# Side-chain preferences of a minibinder for a Hymenobacter PepSY-like protein

The target is a beta-lactamase-inhibitor-like PepSY-like domain-containing protein from Hymenobacter: MDILNMKRIVALLFCCALTSHLYAQTYLAKNAMRTREIPVPKNVVKKFKRTYPNAHIDSCYVYGNVEAKEEHYMFYSRQQNRVLNVAFDRHCAFTESKTEISIEELPIALQKTISQNSFHAESIGKVFKLVGSRRKNEIEYLVECFTNYQGNQLKIPMYFNAAGFGANPGFR

The starting design is a helical minibinder of 66 residues: FREYIIANYPQYFLGDKKESLAALREKLKNAKEAYANSKGKPASIREDYRQAVLLYKYLIDQVKAQ

Predicted starting complex, target first:
């Protein structure tokens, strides 16, 4: 599974190309959209609010196969102006998250990697801790790198493991 | 920097160059169409499509250079 740019692009094209994923096709006509109007079970909302009492929920949507009882609920939220995206399954169990963190919160090995002059990015942007985005409970880090390409600022999302090595679901 | 690009996009760098370029050119075509059809959508969504176009152009250049 190529989760780097295709997952981002598909998620960002969510409103326009909702048939591109196996699990999205089951929910296309009904629950594929992120809106405040999609019903989320009260116990799931309570779990989120208890776990993240200071977070502001921007939106929530359901994905996965509801008829097979495999649905998940993704909360898009902010905590102290930082991104906090967290998913729970139908049993209120944590499944994945994407949380914005500071560079100082990265593993030391990764901090050293991105501080090296071998990075040609003009700036390091936002940094995220990913849990479960590729494999259950697996921790990865997403670093937004910027470079100048043909007179434009290009954002290159780069995925790393905790040891500071590139992490990609393809051949790794 | 390049080693990290390759680590994040190994499907385009570790196999046959012709096949990689063909796949990237298809991705670029689809990204260009998405951007062209994005008029009227929020600016942040349009910027993401534009970034996808730039990314695939960049990856094509990197594959050609290897």
């Amino acid at each position: 599974m190529d989760i780097l740019n295709m997952k981002r692009i598909v998620a960002l094209l969510f409103c326009c190309a909702l048939t591109s994923h196996l699990y999205a096709q089951t929910y296309l006509a009904k629950n594929a959209m992120r809106t405040r109007e999609i019903p989320v079970p009260k116990n799931v909302v309570k779990k989120f609010k208890r776990t993240y009492p200071n977070a502001h929920i921007d939106s929530c949507y359901v994905y996965g196969n509801v008829e097979a009882k495999e649905e998940h609920y993704m909360f898009y939220s902010r905590q102290q102006n930082r991104v906090l995206n967290v998913a729970f399954d139908r049993h209120c169990a944590f499944t994945e998250s994407k949380t914005e963190i500071s560079i100082e919160e990265l593993p030391i090995a990764l901090q050293k990697t991105i501080s090296q002059n071998s990075f040609h990015a003009e700036s390091i942007g936002k940094v995220f801790k990913l849990v479960g985005s590729r494999r259950k409970n697996e921790i990865e880090y997403l670093v937004e790198c910027f470079t100048n390409y043909q007179g434009n600022q290009l954002k290159i999302p780069m995925y790393f493991n905790a040891a500071g090595f590139g992490a990609n679901p393809g051949f790794r | 920097f390049r080693e990290y690009i390759i680590a994040n996009y190994p499907q385009y760098f570790l196999g046959d160059k012709k096949e990689s370029l063909a796949a990237l050119r298809e991705k670029l075509k689809n990204a260009k169409e998405a951007y062209a059809n994005s008029k009227g959508k929020p600016a942040s969504i349009r910027e993401d499509y534009r970034q996808a176009v730039l990314l695939y152009k960049y990856l094509i250049d990197q594959v050609k250079a290897q």

At the site, the binder's F1 and its helix 1 residues Y4, I5 and N8 lie against the target's S118–A121 loop and the strand bearing I156 and M158. Binder helix 3 presents Q51, L54, Y58 and D61 to the target's Y149–I156 segment. Residues numbered above 66 always belong to the target, and lower numbers are the binder's unless stated otherwise.

Nothing here is measured in a laboratory, as structures and outcomes alike are computed. Each mutant is made from the incumbent, the best design so far, and compared with it.

## Helix 3 and the N-terminus

Carrying Y58I, the binder is predicted to bind far worse than the starting design. The tyrosine lies against the target's Y149, L154 and I156, whereas the mutant cannot be placed reliably. A shorter, branched side chain probably cannot span this hydrophobic surface as a ring does.

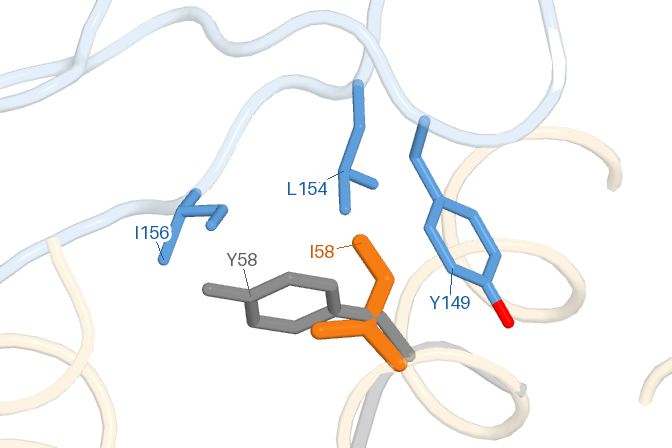
Y58I, overlaid on the earlier pose, beside target Y149, L154 and I156, with the old side chain gray, the new one orange and target residues blue. Each close-up shows one of several predicted models, with close polar atoms joined by dashes; the text goes by what most predictions agree on, which may be fewer bonds.

For F1L/N8L/L14K/A34Q, the modelled association is on par with the incumbent's. In a different pose, L1 still reaches F119, A121 and I156, and its backbone hydrogen bond moves from S118 to F119. L8 gives up the asparagine's bond to the Y159 backbone, while positions 14 and 34 stay off the interface.

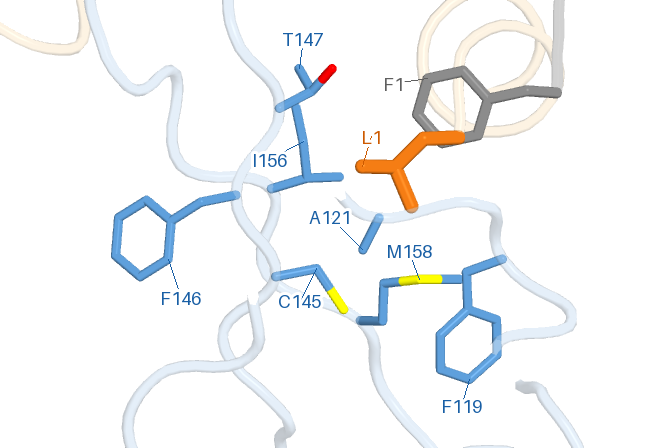
F1L near target F119, A121, C145 and I156, with the old binder laid onto the new pose.

There is reason to expect that K41E/Y49W/L54W/D61E weakens binding. E61 keeps the hydrogen bond to Y149 and adds Q150, but W54 loses the leucine's contact with N152, and Q51 releases Q153 and L154. The bulky tryptophan may displace helix 3, although it is not tested alone.

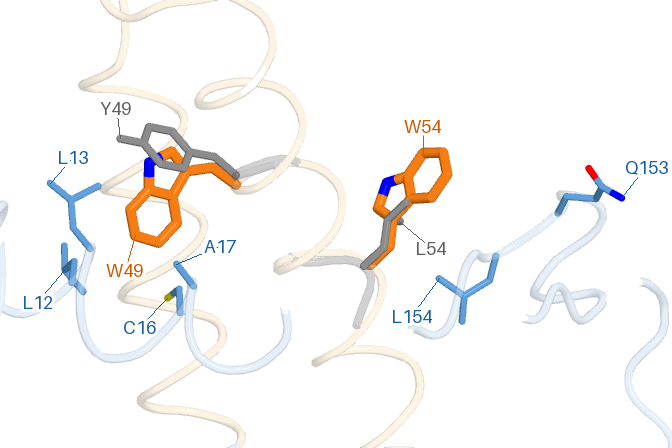
L54W and Y49W near target L13, Q153 and L154, with the old binder laid onto the new pose.

The binder bearing F1Y/E3M/Y12D/I45L is predicted to hold the target about as well as the incumbent. Y1 retains the S118 backbone bond and touches F119, while the other new residues make no lasting contact. The phenylalanine's wider reach appears dispensable.

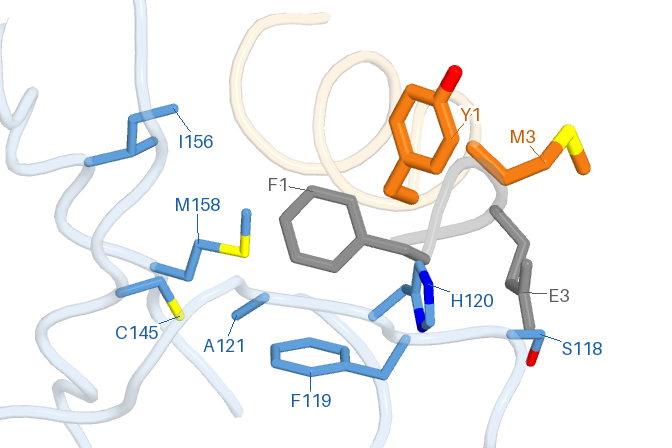
F1Y and E3M beside target S118–A121, I156 and M158.

The prediction for F1D/P10L/K27F/R50T is poorer binding. D1 touches only H120 and makes no backbone bond, while L10 and F27 find new partners in target L13, H21 and A24. A charge plausibly suits the largely nonpolar surface around position 1 badly, though the other mutations may contribute.

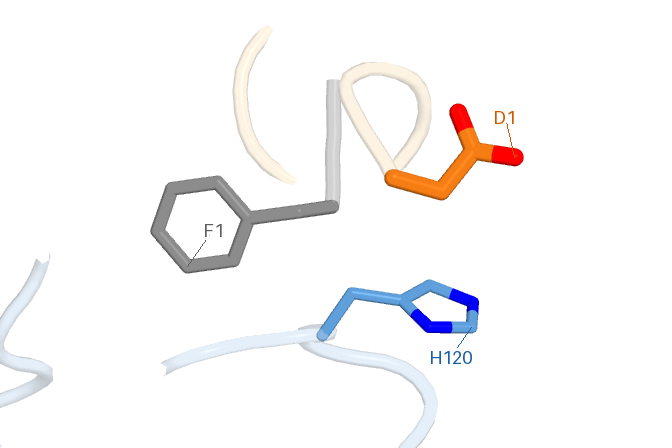
F1D beside target H120, with the old binder laid onto the new pose.

## Helix 1 and the target's strands

Carrying Y9F/Y12I/Y49L/L55D, the binder is expected to bind far worse, and no dependable complex emerges. The original residues touch the target lightly at most, so their contacts explain little. One possibility is that D55 puts a charge beside the target's hydrophobic L154.

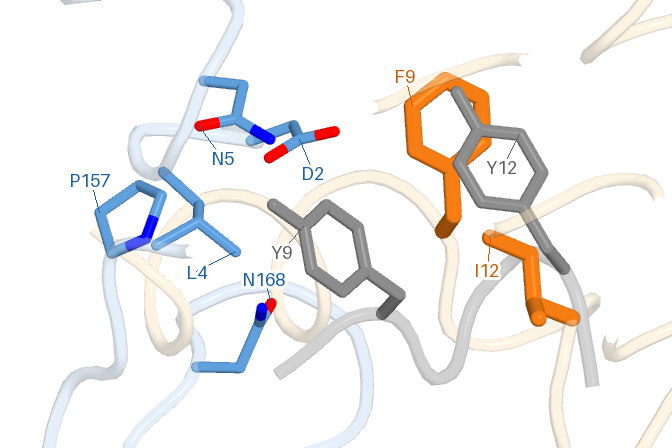
Y9F and Y12I near target P157 and N168, overlaid on the earlier pose.

With F1M alone, the computed association matches the incumbent's. Methionine rests on F119 and A121 and makes a backbone hydrogen bond to F119, without reaching I156 or M158. Position 1 evidently does not require a ring.

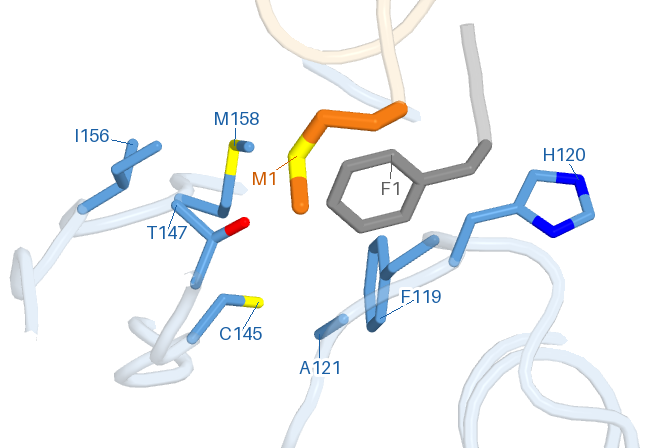
F1M beside target F119, A121, I156 and M158.

I5V/Y9F/Y49F/Q51Y is expected to weaken binding. Glutamine 51 hydrogen-bonds to the backbone of both Q153 and K155, whereas tyrosine bonds only to Q153 and leans on F146 and K155. The smaller V5 also loses M158. Either loss could loosen the hold on the target's strand.

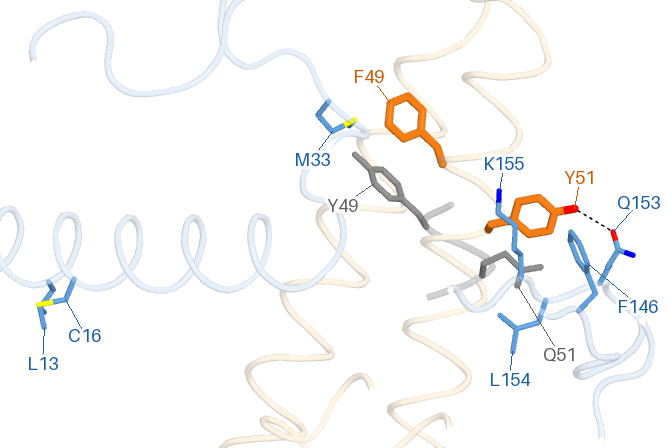
Q51Y and Y49F near target F146 and Q153–K155.

The binder bearing P10G is predicted to hold the target better, and it becomes the incumbent. Proline touches N168 and glycine has no steady partner, so the local contacts do not explain the gain. Removing a rigid ring may let helix 1 settle differently, consistent with the shifted pose.

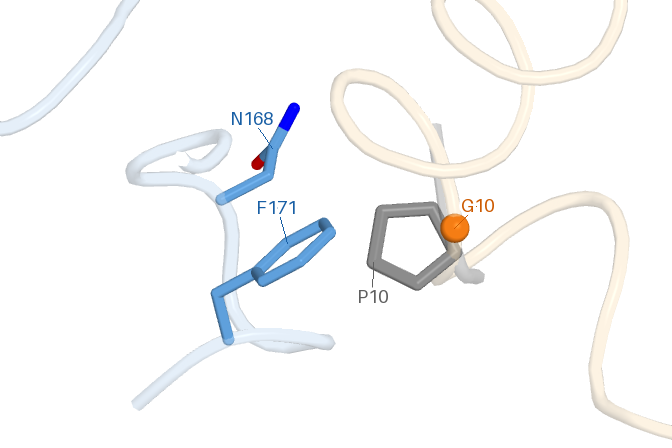
P10G near target N168 and F171.

The prediction for A7M/I45T/Y58E/D61A is much poorer binding. E58 hydrogen-bonds to Y149 but abandons L154 and I156, and A61 loses the aspartate's bond to Y149. As with isoleucine at position 58, the missing ring is a likely cause, though it is not isolated here.

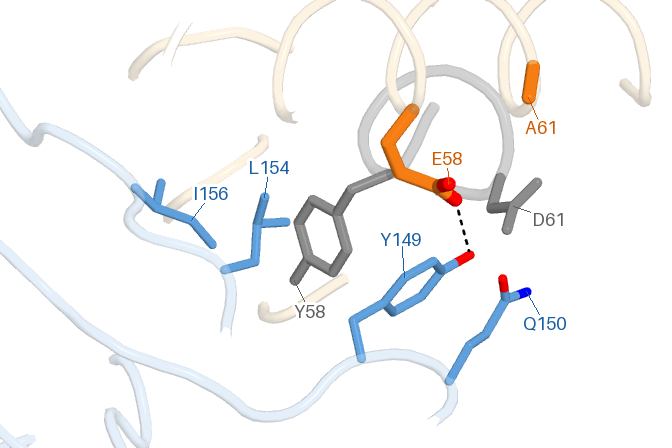
Y58E and D61A beside target Y149, Q150, L154 and I156.

Carrying F1M/N8T/K27N/Y49N, the binder is predicted to bind better, and all four mutations pass into the incumbent. T8 preserves the bond to the Y159 backbone, and the backbones of both T8 and A7 now bond to N168. N49 meets target Y27, M1 bonds to the F119 backbone, and N27 makes no steady contact. Since F1M is neutral in the earlier design, the new contacts around positions 8 and 49 are plausible sources of the gain, but neither is isolated.

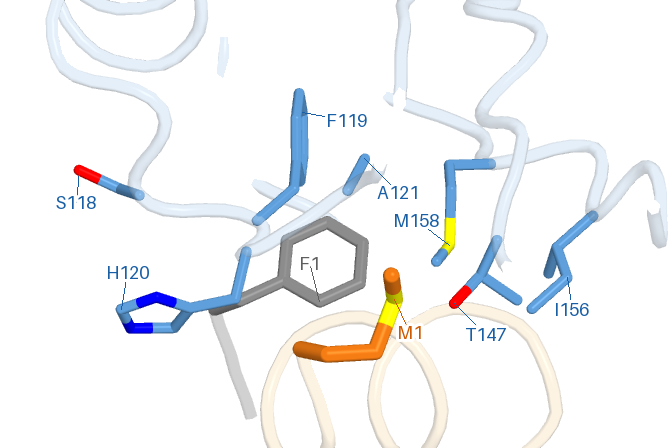
F1M beside target S118–A121, I156 and M158.

For I5V/Y9I/A34K/Q51R, the modelled association is strongly disfavored, with no trustworthy placement of the binder. In the incumbent, I5 touches M158, Y9 hydrogen-bonds to the P157 backbone, and Q51 bonds to the backbone of Q153 and K155. Disturbing these neighboring attachments together may be more than the interface tolerates.

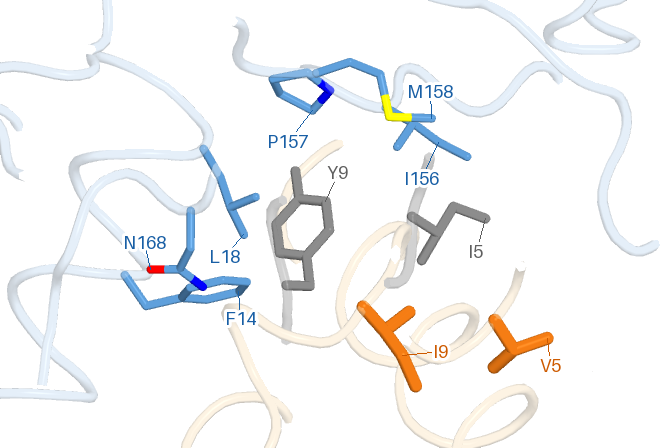
Y9I and I5V near target I156, P157 and M158, overlaid on the earlier pose.

Y12F is expected to make binding neither stronger nor weaker. The tyrosine only grazes F171 and phenylalanine has no lasting contact, so the hydroxyl seems to contribute little.

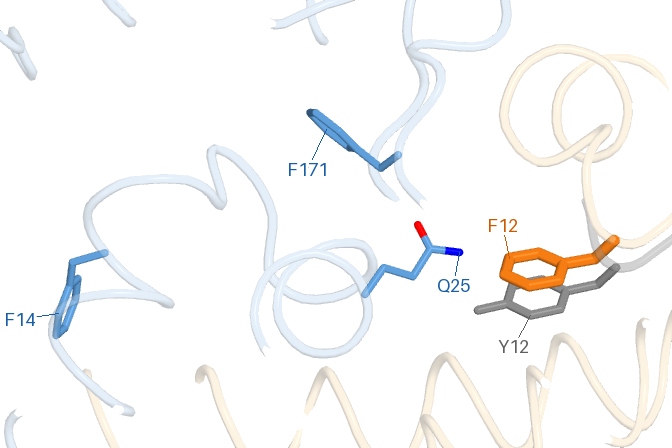
Y12F near target F14, Q25 and F171.

## The F119 patch and the Y149–I156 segment

The binder bearing Y4L is predicted to hold the target less well. Tyrosine covers T113, S118, F119, M158 and F160, whereas leucine reaches only N117 and F119, and M1 loses its backbone bond. The smaller side chain probably leaves this patch underfilled and unsettles the N-terminus.

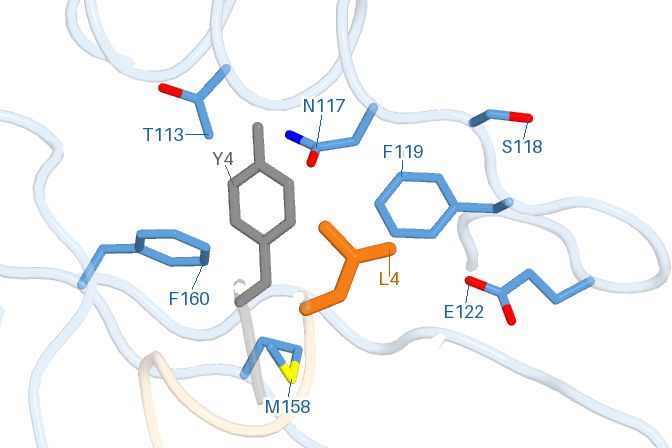
Y4L among target T113, N117, F119, M158 and F160.

The prediction for Y12F/D48M/R50A/Q51V is much poorer binding, and the binder's position is unresolved. Y12F is neutral alone, and D48 and R50 only brush the target. Suspicion therefore falls on V51, whose side chain cannot make the glutamine's hydrogen bonds.

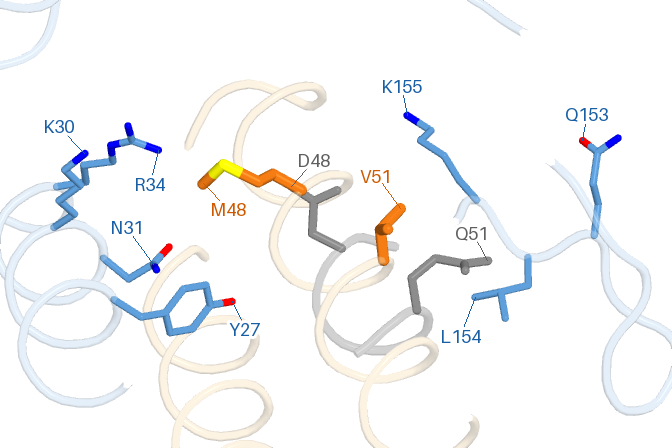
Q51V and D48M near target Y27, R34 and Q153–K155, overlaid on the earlier pose.

Carrying M1S/I5K/N49K/D61L, the binder is expected to bind far worse. S1, K5 and K49 all lose their predecessors' contacts, L61 touches Y149 without a hydrogen bond, and the backbone bonds from A7 and T8 to N168 disappear. Polar residues at positions 1 and 5 probably suit F119 and M158 poorly, but the losses are too widespread to apportion.

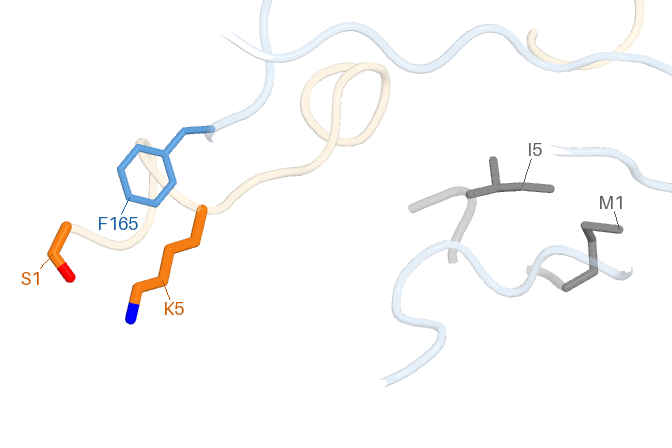
M1S and I5K with target F165, the old binder laid onto the new pose.

For Y4F/T8N/N49Y/R50K, the computed association is less favorable than the incumbent's. F4 keeps the tyrosine's partners, while N8 lacks the backbone bond to N168 and Y49 loses target Y27. These two reversions support a role for T8, N49 or both, although the missing hydroxyl at position 4 or R50K could also matter.

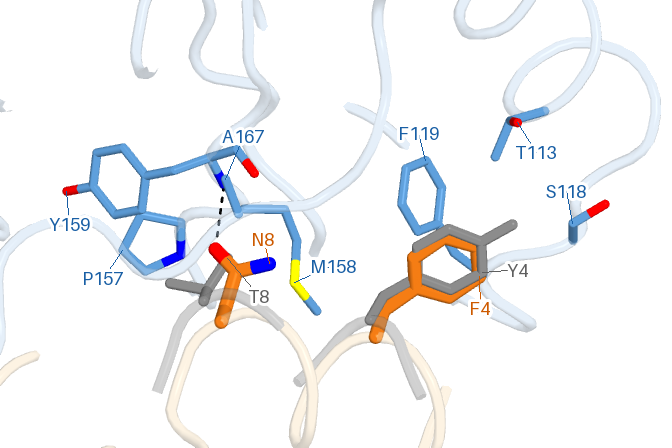
T8N and Y4F beside target T113, F119, M158 and Y159.

Y4E/Q11N/Y56L/Y58F is expected to make binding weaker. F58 preserves the tyrosine's contacts, and N11 keeps the bond to N168 while adding F171. E4, however, retains only F119, making a charge on this largely hydrophobic patch the likeliest cause.

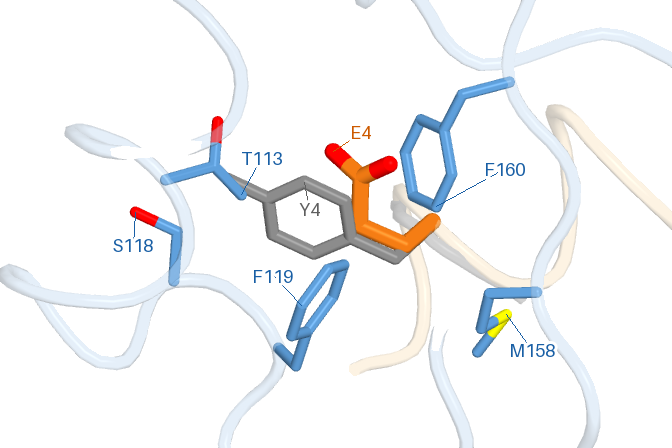
Y4E among target T113, S118, F119, M158 and F160.

## What the target wants from a binder

The best design carries F1M/N8T/P10G/K27N/Y49N and is predicted, with a confidently modelled interface, to bind far better than the start: MREYIIATYGQYFLGDKKESLAALRENLKNAKEAYANSKGKPASIREDNRQAVLLYKYLIDQVKAQ

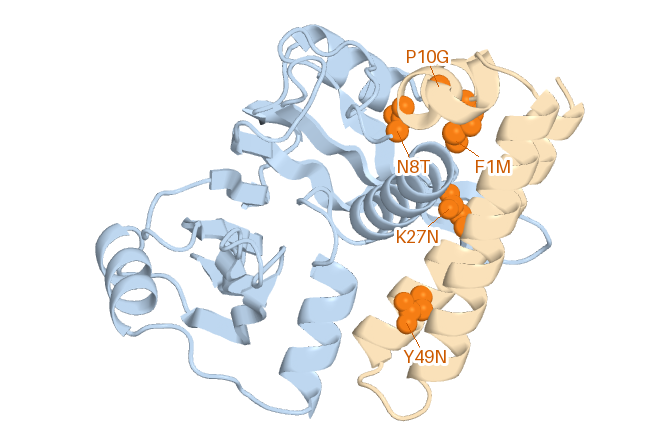
The final complex, with the target pale blue, the binder pale orange and the side chains that differ from the start as orange spheres.

The predictions favor aromatic anchors on both contacting helices: Y4 over the target's F119, M158 and F160, and Y58 across Y149, L154 and I156. Single aliphatic replacements are costly at both, especially at 58. Phenylalanine preserves the contacts but appears only in mutants that fare worse overall. Position 1 accepts various large, uncharged side chains, while I5 and L55 supply further nonpolar contact.

Around these anchors, the models favor polar groups that meet the target's backbone, namely Q51 at Q153 and K155, T8 at Y159 and Y9 at P157, together with D61 bonding to Y149 and a compact N49 beside target Y27. The evidence for these comes from combined mutations, whereas glycine at position 10 outperforms proline on its own. The changes to avoid are loss of either aromatic anchor, replacement of Q51 and, more tentatively, charges at positions 1, 4, 5, 55 and 58, which face the target's hydrophobic surfaces.